The target is the replication initiation protein RepC from Erythrobacter donghaensis.

Target sequence: MTRKEAHLLFTSGREFIPATDDHQDWIIAACDIGKKLNINPRLMAKGFETLGIEQMLWGLHIVQWRVTEGMIDKNAGAYFNGMLRKAQTNELDLDRTIWGIRTEMGLRN

Starting nanobody, numbered sequentially along the chain: DVQLVESGGGLVQPGGSLRLSCAYSGSISSAHSWDWYRQAPGKERELVAGIRRIKGTGADSTNYADSVKGRFTISRDSAKNTVYLQMNSLKPEDTAVYYCNAMYIRGYKVNYYWGQGTQVTVSS

The two are predicted to dock like this:
Amino acid sequence: MTRKEAHLLFTSGREFIPATDDHQDWIIAACDIGKKLNINPRLMAKGFETLGIEQMLWGLHIVQWRVTEGMIDKNAGAYFNGMLRKAQTNELDLDRTIWGIRTEMGLRN
Amino acid sequence: DVQLVESGGGLVQPGGSLRLSCAYSGSISSAHSWDWYRQAPGKERELVAGIRRIKGTGADSTNYADSVKGRFTISRDSAKNTVYLQMNSLKPEDTAVYYCNAMYIRGYKVNYYWGQGTQVTVSS
């Protein structure tokens, strides 16, 4: 997932797409999403440790997009924690999830 | 040698005001963001207000929980290394321990630091 692809996919979260490929900018963007979603700092720290910077950023963008599109109920933190549990058991596949979102949005070309 | 110390809590009547302070030192002076959380007995800790630096500017961005918008104001004085929470029109449901939290990036590691908390009690 590139920043350009994310701009096309996560239309409700464009303000959180980092301006550069510097990973410090990616960390800041992820933290800004976490603050918008009211995800507590302990869960954020666990996310960075479990996913690393790249998957943390794109995972949070998925959560942010799904919340804004009304696909998740009121607890973004619970959804994100479920994502982390899948990562810890090697069951998380963000590329498959992103492909599913592209299909849903009609970006399949 | 990173420290966050909250102060300014106390007992106040409904409709009253308090100003909380979060004094920070060490590497936290370069932190990206500072937040106030609160935790009432038997409840989970919840975000109240946050302030973050806007990269490339001298300005800050703020955000508030819906329950405190218009009543609480977060601010930061970088010369004094302090974040403030001005709490006006206090209600009994604002009773909680209030915690300061800072987020700091060193290299590519994200660190979160917490203060010990300050008690705010709103009661007649």

All structures and binding effects described here are computed, and none has been measured.

## Mutant 1: V110F

V110F gives a large predicted loss relative to the starting nanobody, which serves as the first template. The binder's Val110, in CDR3, rests against target Ile27 and Phe48. With phenylalanine there, the model cannot place the nanobody reliably, so there are no new contacts to read. An aromatic ring suits these hydrophobic partners chemically, but it may be too large for the space valine fills.

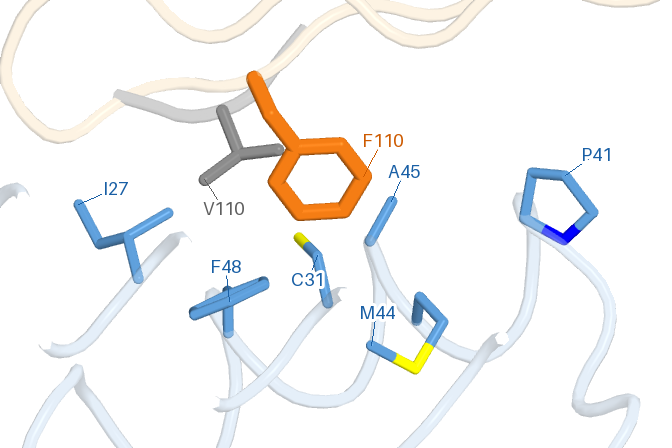
V110F near target Ile27, Cys31 and Phe48, with the old side chain in gray, the new one in orange and the target's residues in blue. In every panel, a dashed line is a polar contact in that particular model; the description keeps to bonds found in a majority of the models.

## Mutant 2: Y108N

With Y108N, predicted binding is essentially unchanged, and the template keeps tyrosine. The binder's Tyr108, in CDR3, lies against target His23, Gln24 and Ile53, while the smaller asparagine retains only Ile53. Binder Arg52 also stops packing against target Asp32. Since these losses cost so little, the ring at 108 seems dispensable.

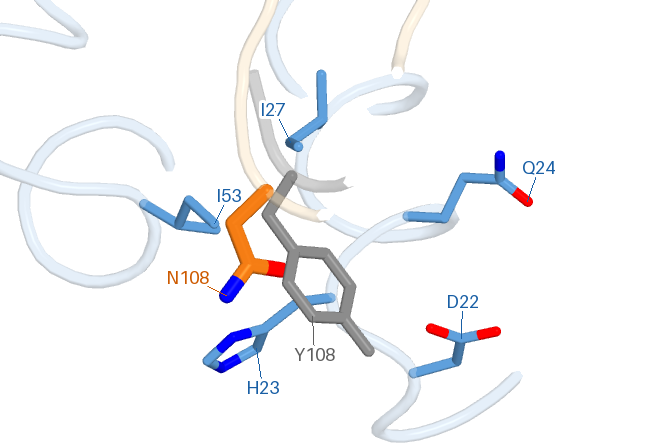
Y108N with target His23, Gln24 and Ile53.

## Mutant 3: H32Y+S33W+D35Q+K55R

H32Y+S33W+D35Q+K55R is predicted to bind far worse, and no dependable pose emerges. In the template's CDR1, His32 touches target Ile28 and hydrogen-bonds to target Asp32, Ser33 grazes target Lys35, and Asp35 forms a salt bridge with that lysine. Binder Lys55, in CDR2, pairs with target Asp25.

Arginine preserves the charge at 55, but glutamine removes it at 35, and the new aromatic rings add considerable bulk. Either lost charge or crowding could be responsible.

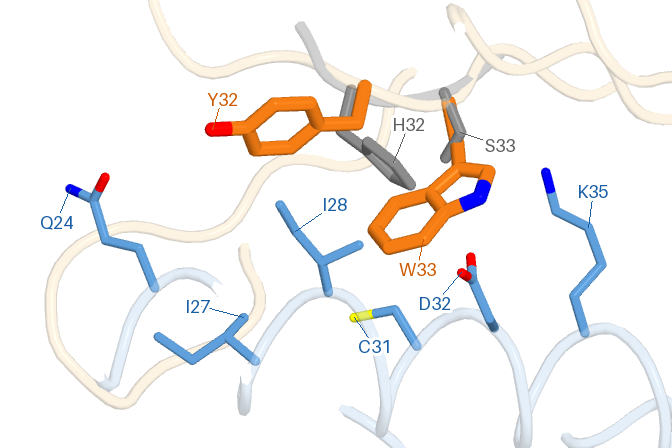
S33W and H32Y, laid onto the template's pose, near target Ile28, Cys31, Asp32 and Lys35.

## Mutant 4: Y112F

Y112F is a poorer predicted binder than the template. The binder's Tyr112, in CDR3, covers target Pro41, Met44 and Ala45, and phenylalanine does the same without the hydroxyl. Elsewhere, binder Arg52 gains packing against target Ile28 and binder Lys55 adds a salt bridge to target Asp22. These contacts do not explain the loss.

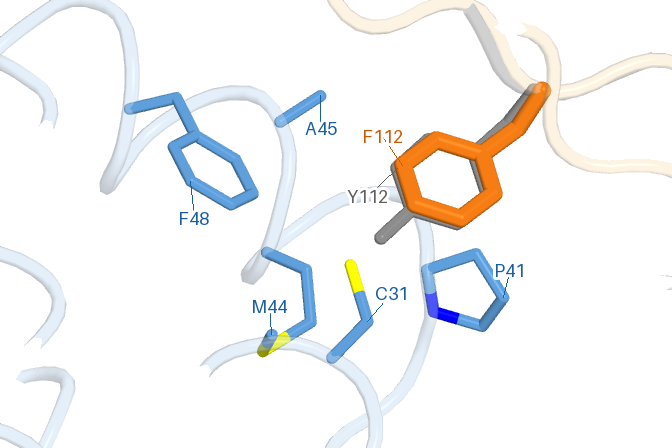
Y112F beside target Pro41, Met44 and Ala45.

## Mutant 5: D35G+I105S

D35G+I105S is predicted to destabilize the complex severely, leaving its arrangement uncertain. Glycine removes the binder carboxylate that pairs with target Lys35. Serine replaces the CDR3 isoleucine that sits on target Ile27 and Ile28 with a small polar group. An ion pair and hydrophobic surface are given up together, so this mutant alone cannot say which matters more.

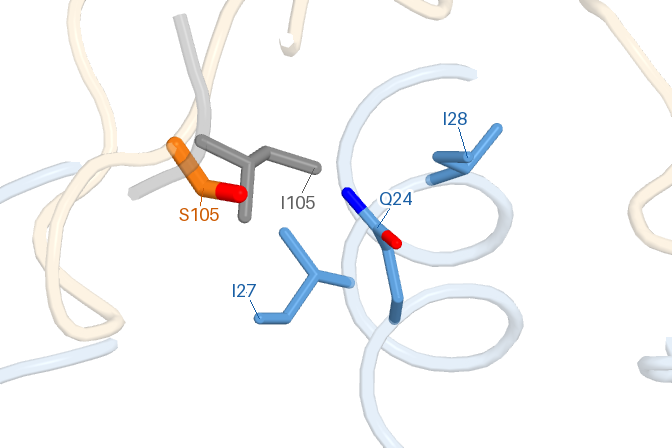
I105S near target Gln24, Ile27 and Ile28.

## Mutant 6: I105S

I105S alone makes no appreciable difference to predicted binding, and isoleucine stays in the template. The binder's Ser105 lets go of target Ile28 but still touches Ile27, and it forms a hydrogen bond to target Gln24 that may offset the lost packing.

This points to D35G as the likely source of the previous loss, at least in that combination, and suggests that the salt bridge to target Lys35 is important.

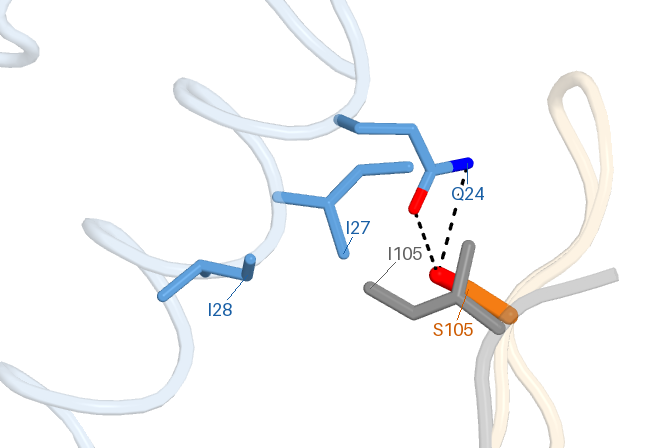
I105S with target Gln24, Ile27 and Ile28.

## Mutant 7: H32V+D35T+N101E+Y112F

For H32V+D35T+N101E+Y112F the predicted loss is large, and the nanobody has no well-defined position on the target. Valine cannot reproduce the side-chain hydrogen bond from binder His32 to target Asp32, and threonine has no charge to offer target Lys35. Glutamate puts a charge where CDR3 Asn101 only brushes the nonpolar target Pro41.

Y112F is already unfavorable alone in this template, but less so, which implies that the other edits add to the damage. Removal of binder Asp35 is again a suspect.

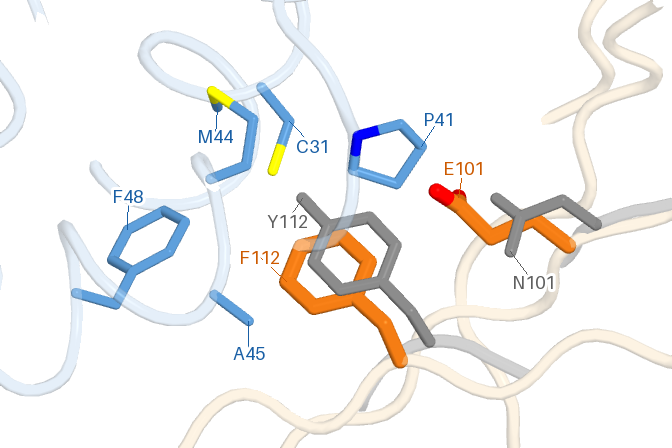
Y112F and N101E near target Pro41, Met44 and Ala45.

## Mutant 8: K55E

K55E is predicted to impair binding sharply, with no trustworthy pose remaining. The edit reverses the charge of the CDR2 lysine that forms a salt bridge with target Asp25. This stretch of the target is acidic, with Asp22 close by, so glutamate probably turns attraction into repulsion.

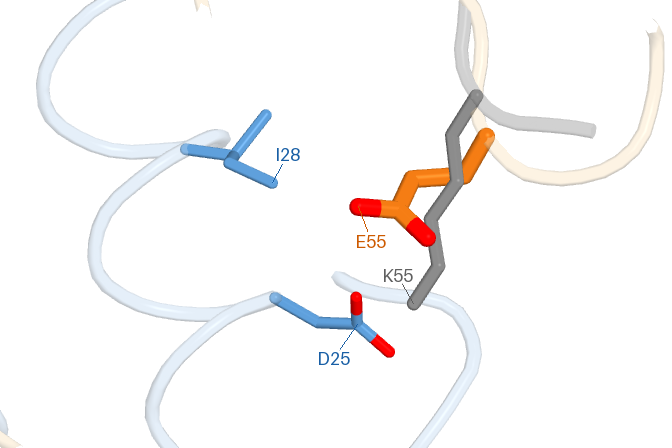
K55E near target Asp25 and Ile28.

## Mutant 9: N101Y+G107H

N101Y+G107H is a much poorer predicted binder, and its placement is unresolved. Both edits enlarge CDR3 residues. Binder Asn101 has only a glancing contact with target Pro41, while binder Gly107 hydrogen-bonds through its backbone to target Gln24. Histidine could disturb a loop shape that glycine allows, or tyrosine could crowd the region near Pro41. The two effects cannot be separated here.

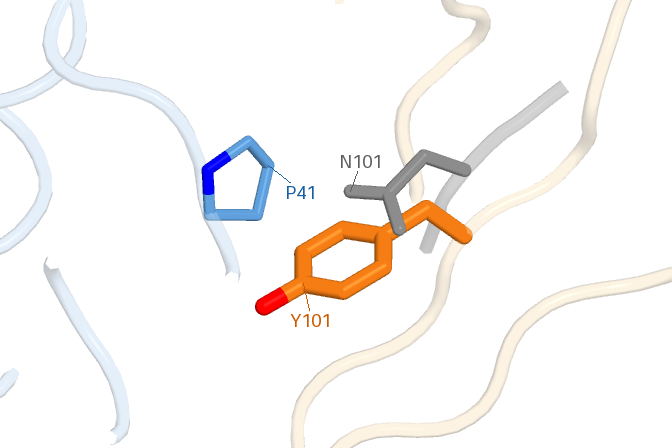
N101Y next to target Pro41.

## Mutant 10: Y112L

Y112L brings a large predicted loss, and the model no longer settles on a pose. Leucine is hydrophobic, but it lacks the broad, flat ring that binder Tyr112 lays over target Pro41, Met44 and Ala45. Phenylalanine costs less in the same template, so ring shape appears to matter beyond hydrophobicity. Aromatic rings often stack well against proline.

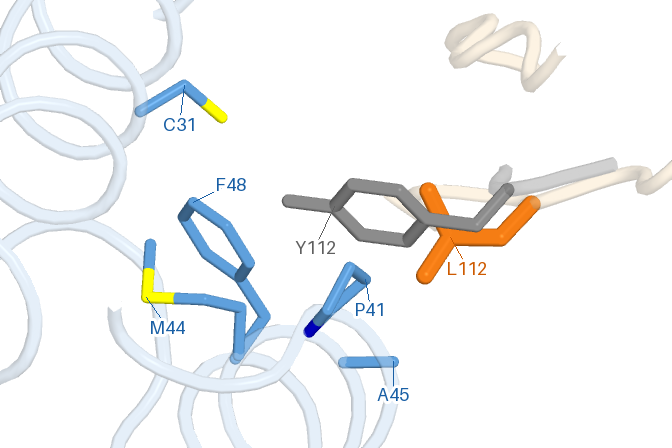
Y112L near target Pro41, Met44 and Ala45.

## Mutant 11: R52L+Y112F

R52L+Y112F is predicted to bind far worse than the template, without a credible pose. The binder's Arg52, in CDR2, both packs against target Asp32 and forms a salt bridge with it. Leucine offers that carboxylate only a nonpolar surface. The loss exceeds that of Y112F alone, suggesting that the positive charge at 52 is valuable.

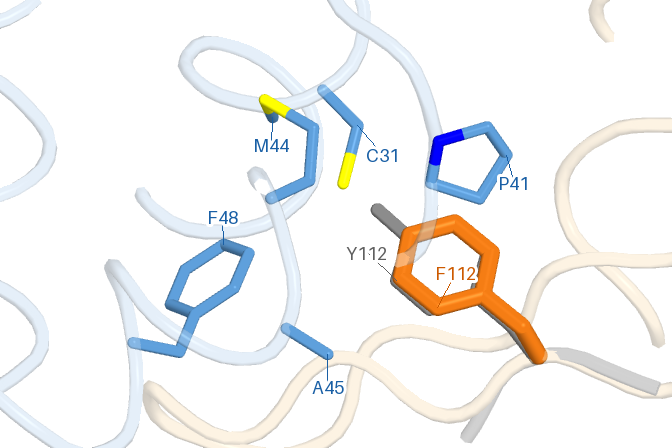
Y112F, laid onto the template's pose, near target Pro41, Met44 and Ala45.

## Mutant 12: V110P

V110P gives a predicted gain, and this mutant becomes the template. The binder's Pro110 keeps valine's contacts with target Ile27 and Phe48 and also reaches Cys31. Binder Lys55 now packs against target Asp25 as well.

Proline is compact and nonpolar, which fits the idea that phenylalanine is too bulky here. Its ring also restricts the backbone and may help hold CDR3 in a suitable shape.

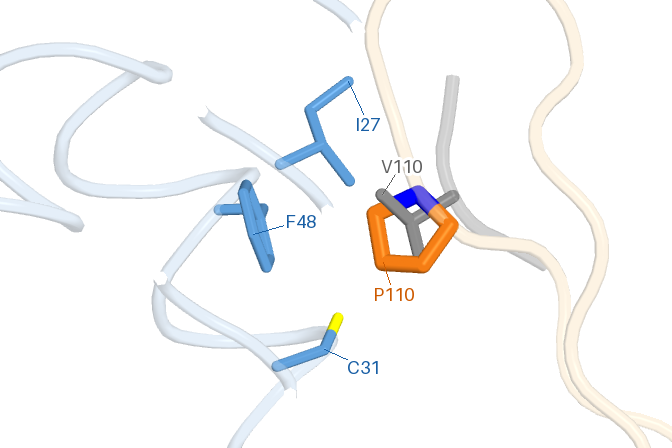
V110P with target Ile27, Cys31 and Phe48.

## Mutant 13: R52K+Y104A

R52K+Y104A is predicted to improve binding further, and both edits are carried forward. The binder's Lys52 preserves the salt bridge to target Asp32, although arginine's additional packing is gone. CDR3 position 104 has no consistent target contact as either tyrosine or alanine.

The contacts do not account for the gain, and neither edit can be credited alone. Set beside the R52L mutant, the result suggests that position 52 needs a positive charge more than it needs arginine.

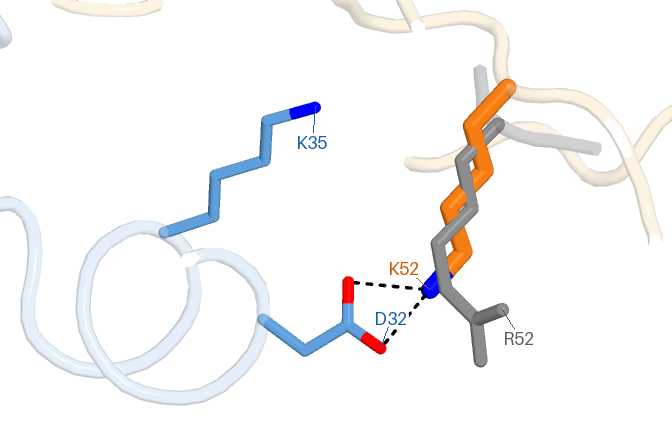
R52K near target Asp32 and Lys35.

## Mutant 14: S33D+D35Y+Y108P+P110S

S33D+D35Y+Y108P+P110S is predicted to destabilize the complex greatly, and no reliable pose is found. In the current template, binder Ser33 hydrogen-bonds to target Lys35 and binder Asp35 forms a salt bridge with it. The mutant moves the acid to 33 and puts a bulky ring at 35.

In CDR3, proline replaces the tyrosine lying on target His23 and Ile53, and a polar serine replaces the proline on target Ile27 and Phe48. Any of these could contribute, and the relocated acid is not enough to make up for them.

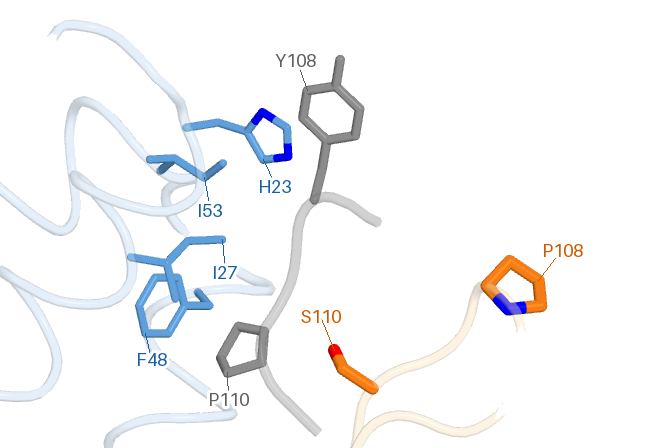
Y108P and P110S, laid onto the template's pose, near target His23, Ile27, Phe48 and Ile53.

## Mutant 15: H32Y+S33Q+N101I+P110I

H32Y+S33Q+N101I+P110I shows a large predicted loss and cannot be positioned with confidence. Binder Asp35 is intact this time. The edits enlarge binder His32 against target Ile28, Ser33 beside target Lys35, and Pro110 against target Ile27 and Phe48. They also make position 101 hydrophobic at the edge of target Pro41. Crowding or loss of proline's backbone restraint is plausible, but no single cause is isolated.

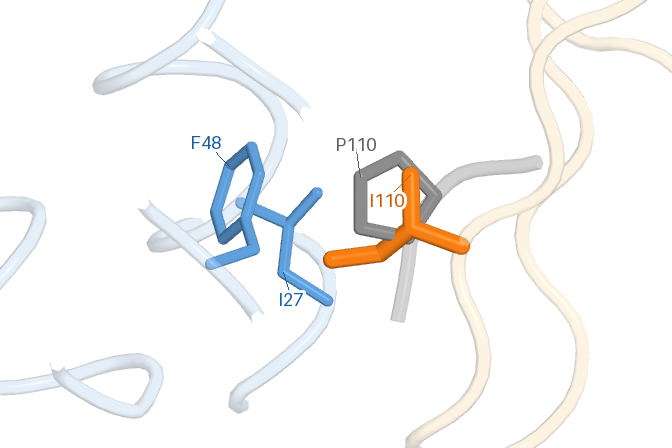
P110I near target Ile27 and Phe48.

## Mutant 16: H32K+S33M+W34I+G56R

H32K+S33M+W34I+G56R is a better predicted binder and becomes the new template. The binder's Lys32 keeps histidine's packing on target Ile28 and adds a hydrogen bond to target Gln24. Binder Met33 trades serine's hydrogen bond to target Lys35 for packing against target Ile28, Cys31 and Lys35. Binder positions 34 in CDR1 and 56 in CDR2 make no lasting target contact before or after.

Some packing disappears elsewhere: binder Lys55 on target Asp25, Met103 on target Cys31, and Ile105 on target Ile28. Methionine seems to take over part of this surface, and its flexible, nonpolar chain may fit better than the tryptophan or polar residues tried earlier. Still, the gain belongs to the four edits as a set.

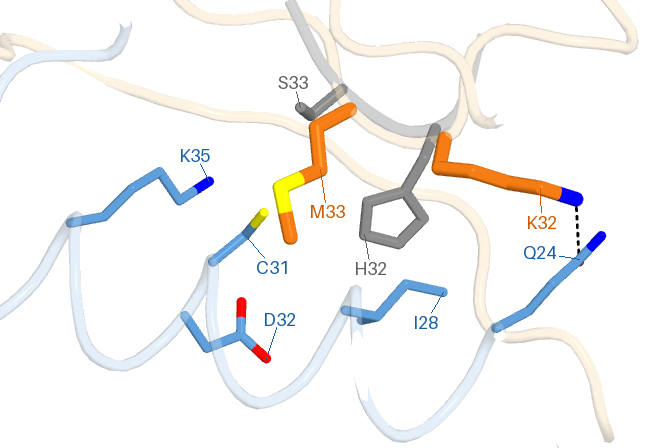
S33M and H32K with target Gln24, Ile28, Cys31 and Lys35.

## Mutant 17: Y108N+Y112F

Y108N+Y112F leaves predicted binding about level, so neither edit is adopted. The binder's Asn108 loses target Ile53 but still packs on His23 and now hydrogen-bonds to it. Binder Phe112 retains target Pro41, Met44 and Ala45 and adds Cys31, which binder Met103 also packs against again.

The penalty seen for Y112F alone is not apparent here. Either the altered template or the accompanying Y108N may compensate, so the hydroxyl at 112 does not look essential in every setting.

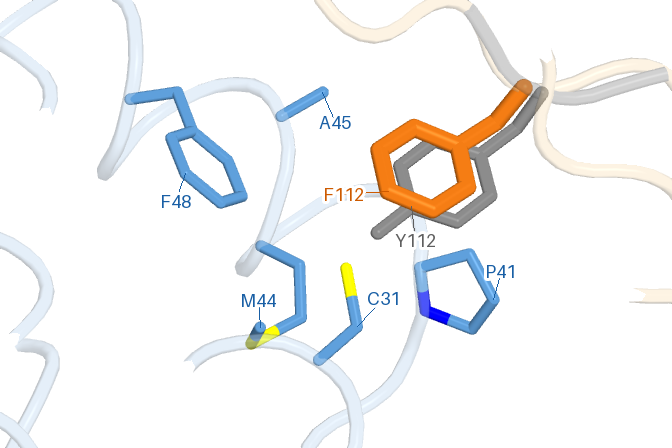
Y112F with target Cys31, Pro41, Met44 and Ala45.

## Mutant 18: T57I+M103L

T57I+M103L is predicted to bind worse, and the template stands. Binder position 57, in CDR2, has no persistent target contact with either side chain. In CDR3, binder Met103 only skims target Ile27 and Cys31, whereas leucine packs against Cys31. Binder Gly107 gains a backbone hydrogen bond to target Gln24, and binder Tyr108 gains packing there.

However, binder Lys55 loses its salt bridge to target Asp22. That might outweigh the additions, though it is unclear which edit causes it.

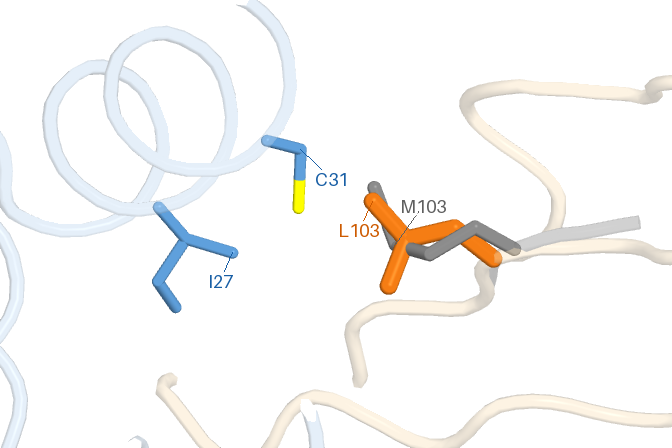
M103L beside target Ile27 and Cys31.

## What the predictions favor

The best design overall is mutant 16, which carries H32K+S33M+W34I+R52K+G56R+Y104A+V110P relative to the start. It is predicted to bind far better than the starting nanobody, and its modelled interface is of moderate confidence.

Final sequence: DVQLVESGGGLVQPGGSLRLSCAYSGSISSAKMIDWYRQAPGKERELVAGIKRIKRTGADSTNYADSVKGRFTISRDSAKNTVYLQMNSLKPEDTAVYYCNAMAIRGYKPNYYWGQGTQVTVSS

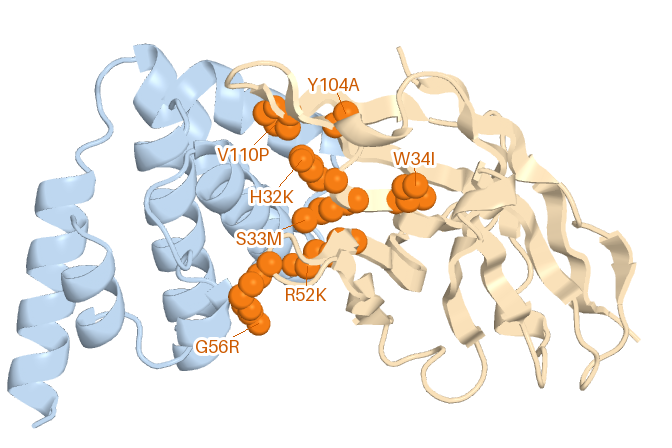
The whole final complex, with the target in pale blue, the binder in pale orange and the side chains that differ from the start as orange spheres.

The predictions favor a binder that matches the charges on this largely helical site. Binder Asp35 pairs with target Lys35, binder Lys52 with target Asp32, and binder Lys55 with target Asp22 and Asp25. Every mutant that neutralizes or reverses one of these charges shows a large predicted loss, although only K55E is tested alone.

The nonpolar contacts appear to depend on shape. Binder position 110 favors a compact side chain against target Ile27 and Phe48, with proline the best of those tried. Position 112 favors an aromatic ring over target Pro41, Met44 and Ala45, with tyrosine the safer choice. The binder's framework residues Tyr37 and Trp114 also pack on target Pro41, and Leu47 on target Lys35, but none is varied.

In CDR1, flexible Lys32 and Met33 around target Ile28 belong to a favored set of edits. Binder positions 105 and 108 tolerate serine and asparagine, respectively, without a predicted benefit. Gly107 is best left in place, with its backbone hydrogen bond to target His23 in the final model.

The clearest things to avoid are an acid at binder position 55, a bulky ring at 110, leucine in place of the ring at 112, and removal of the charges at 35 and 52. Aromatic residues at 32 or 33 and replacements at 101 also warrant caution, though they appear only within combinations that are predicted to bind far worse.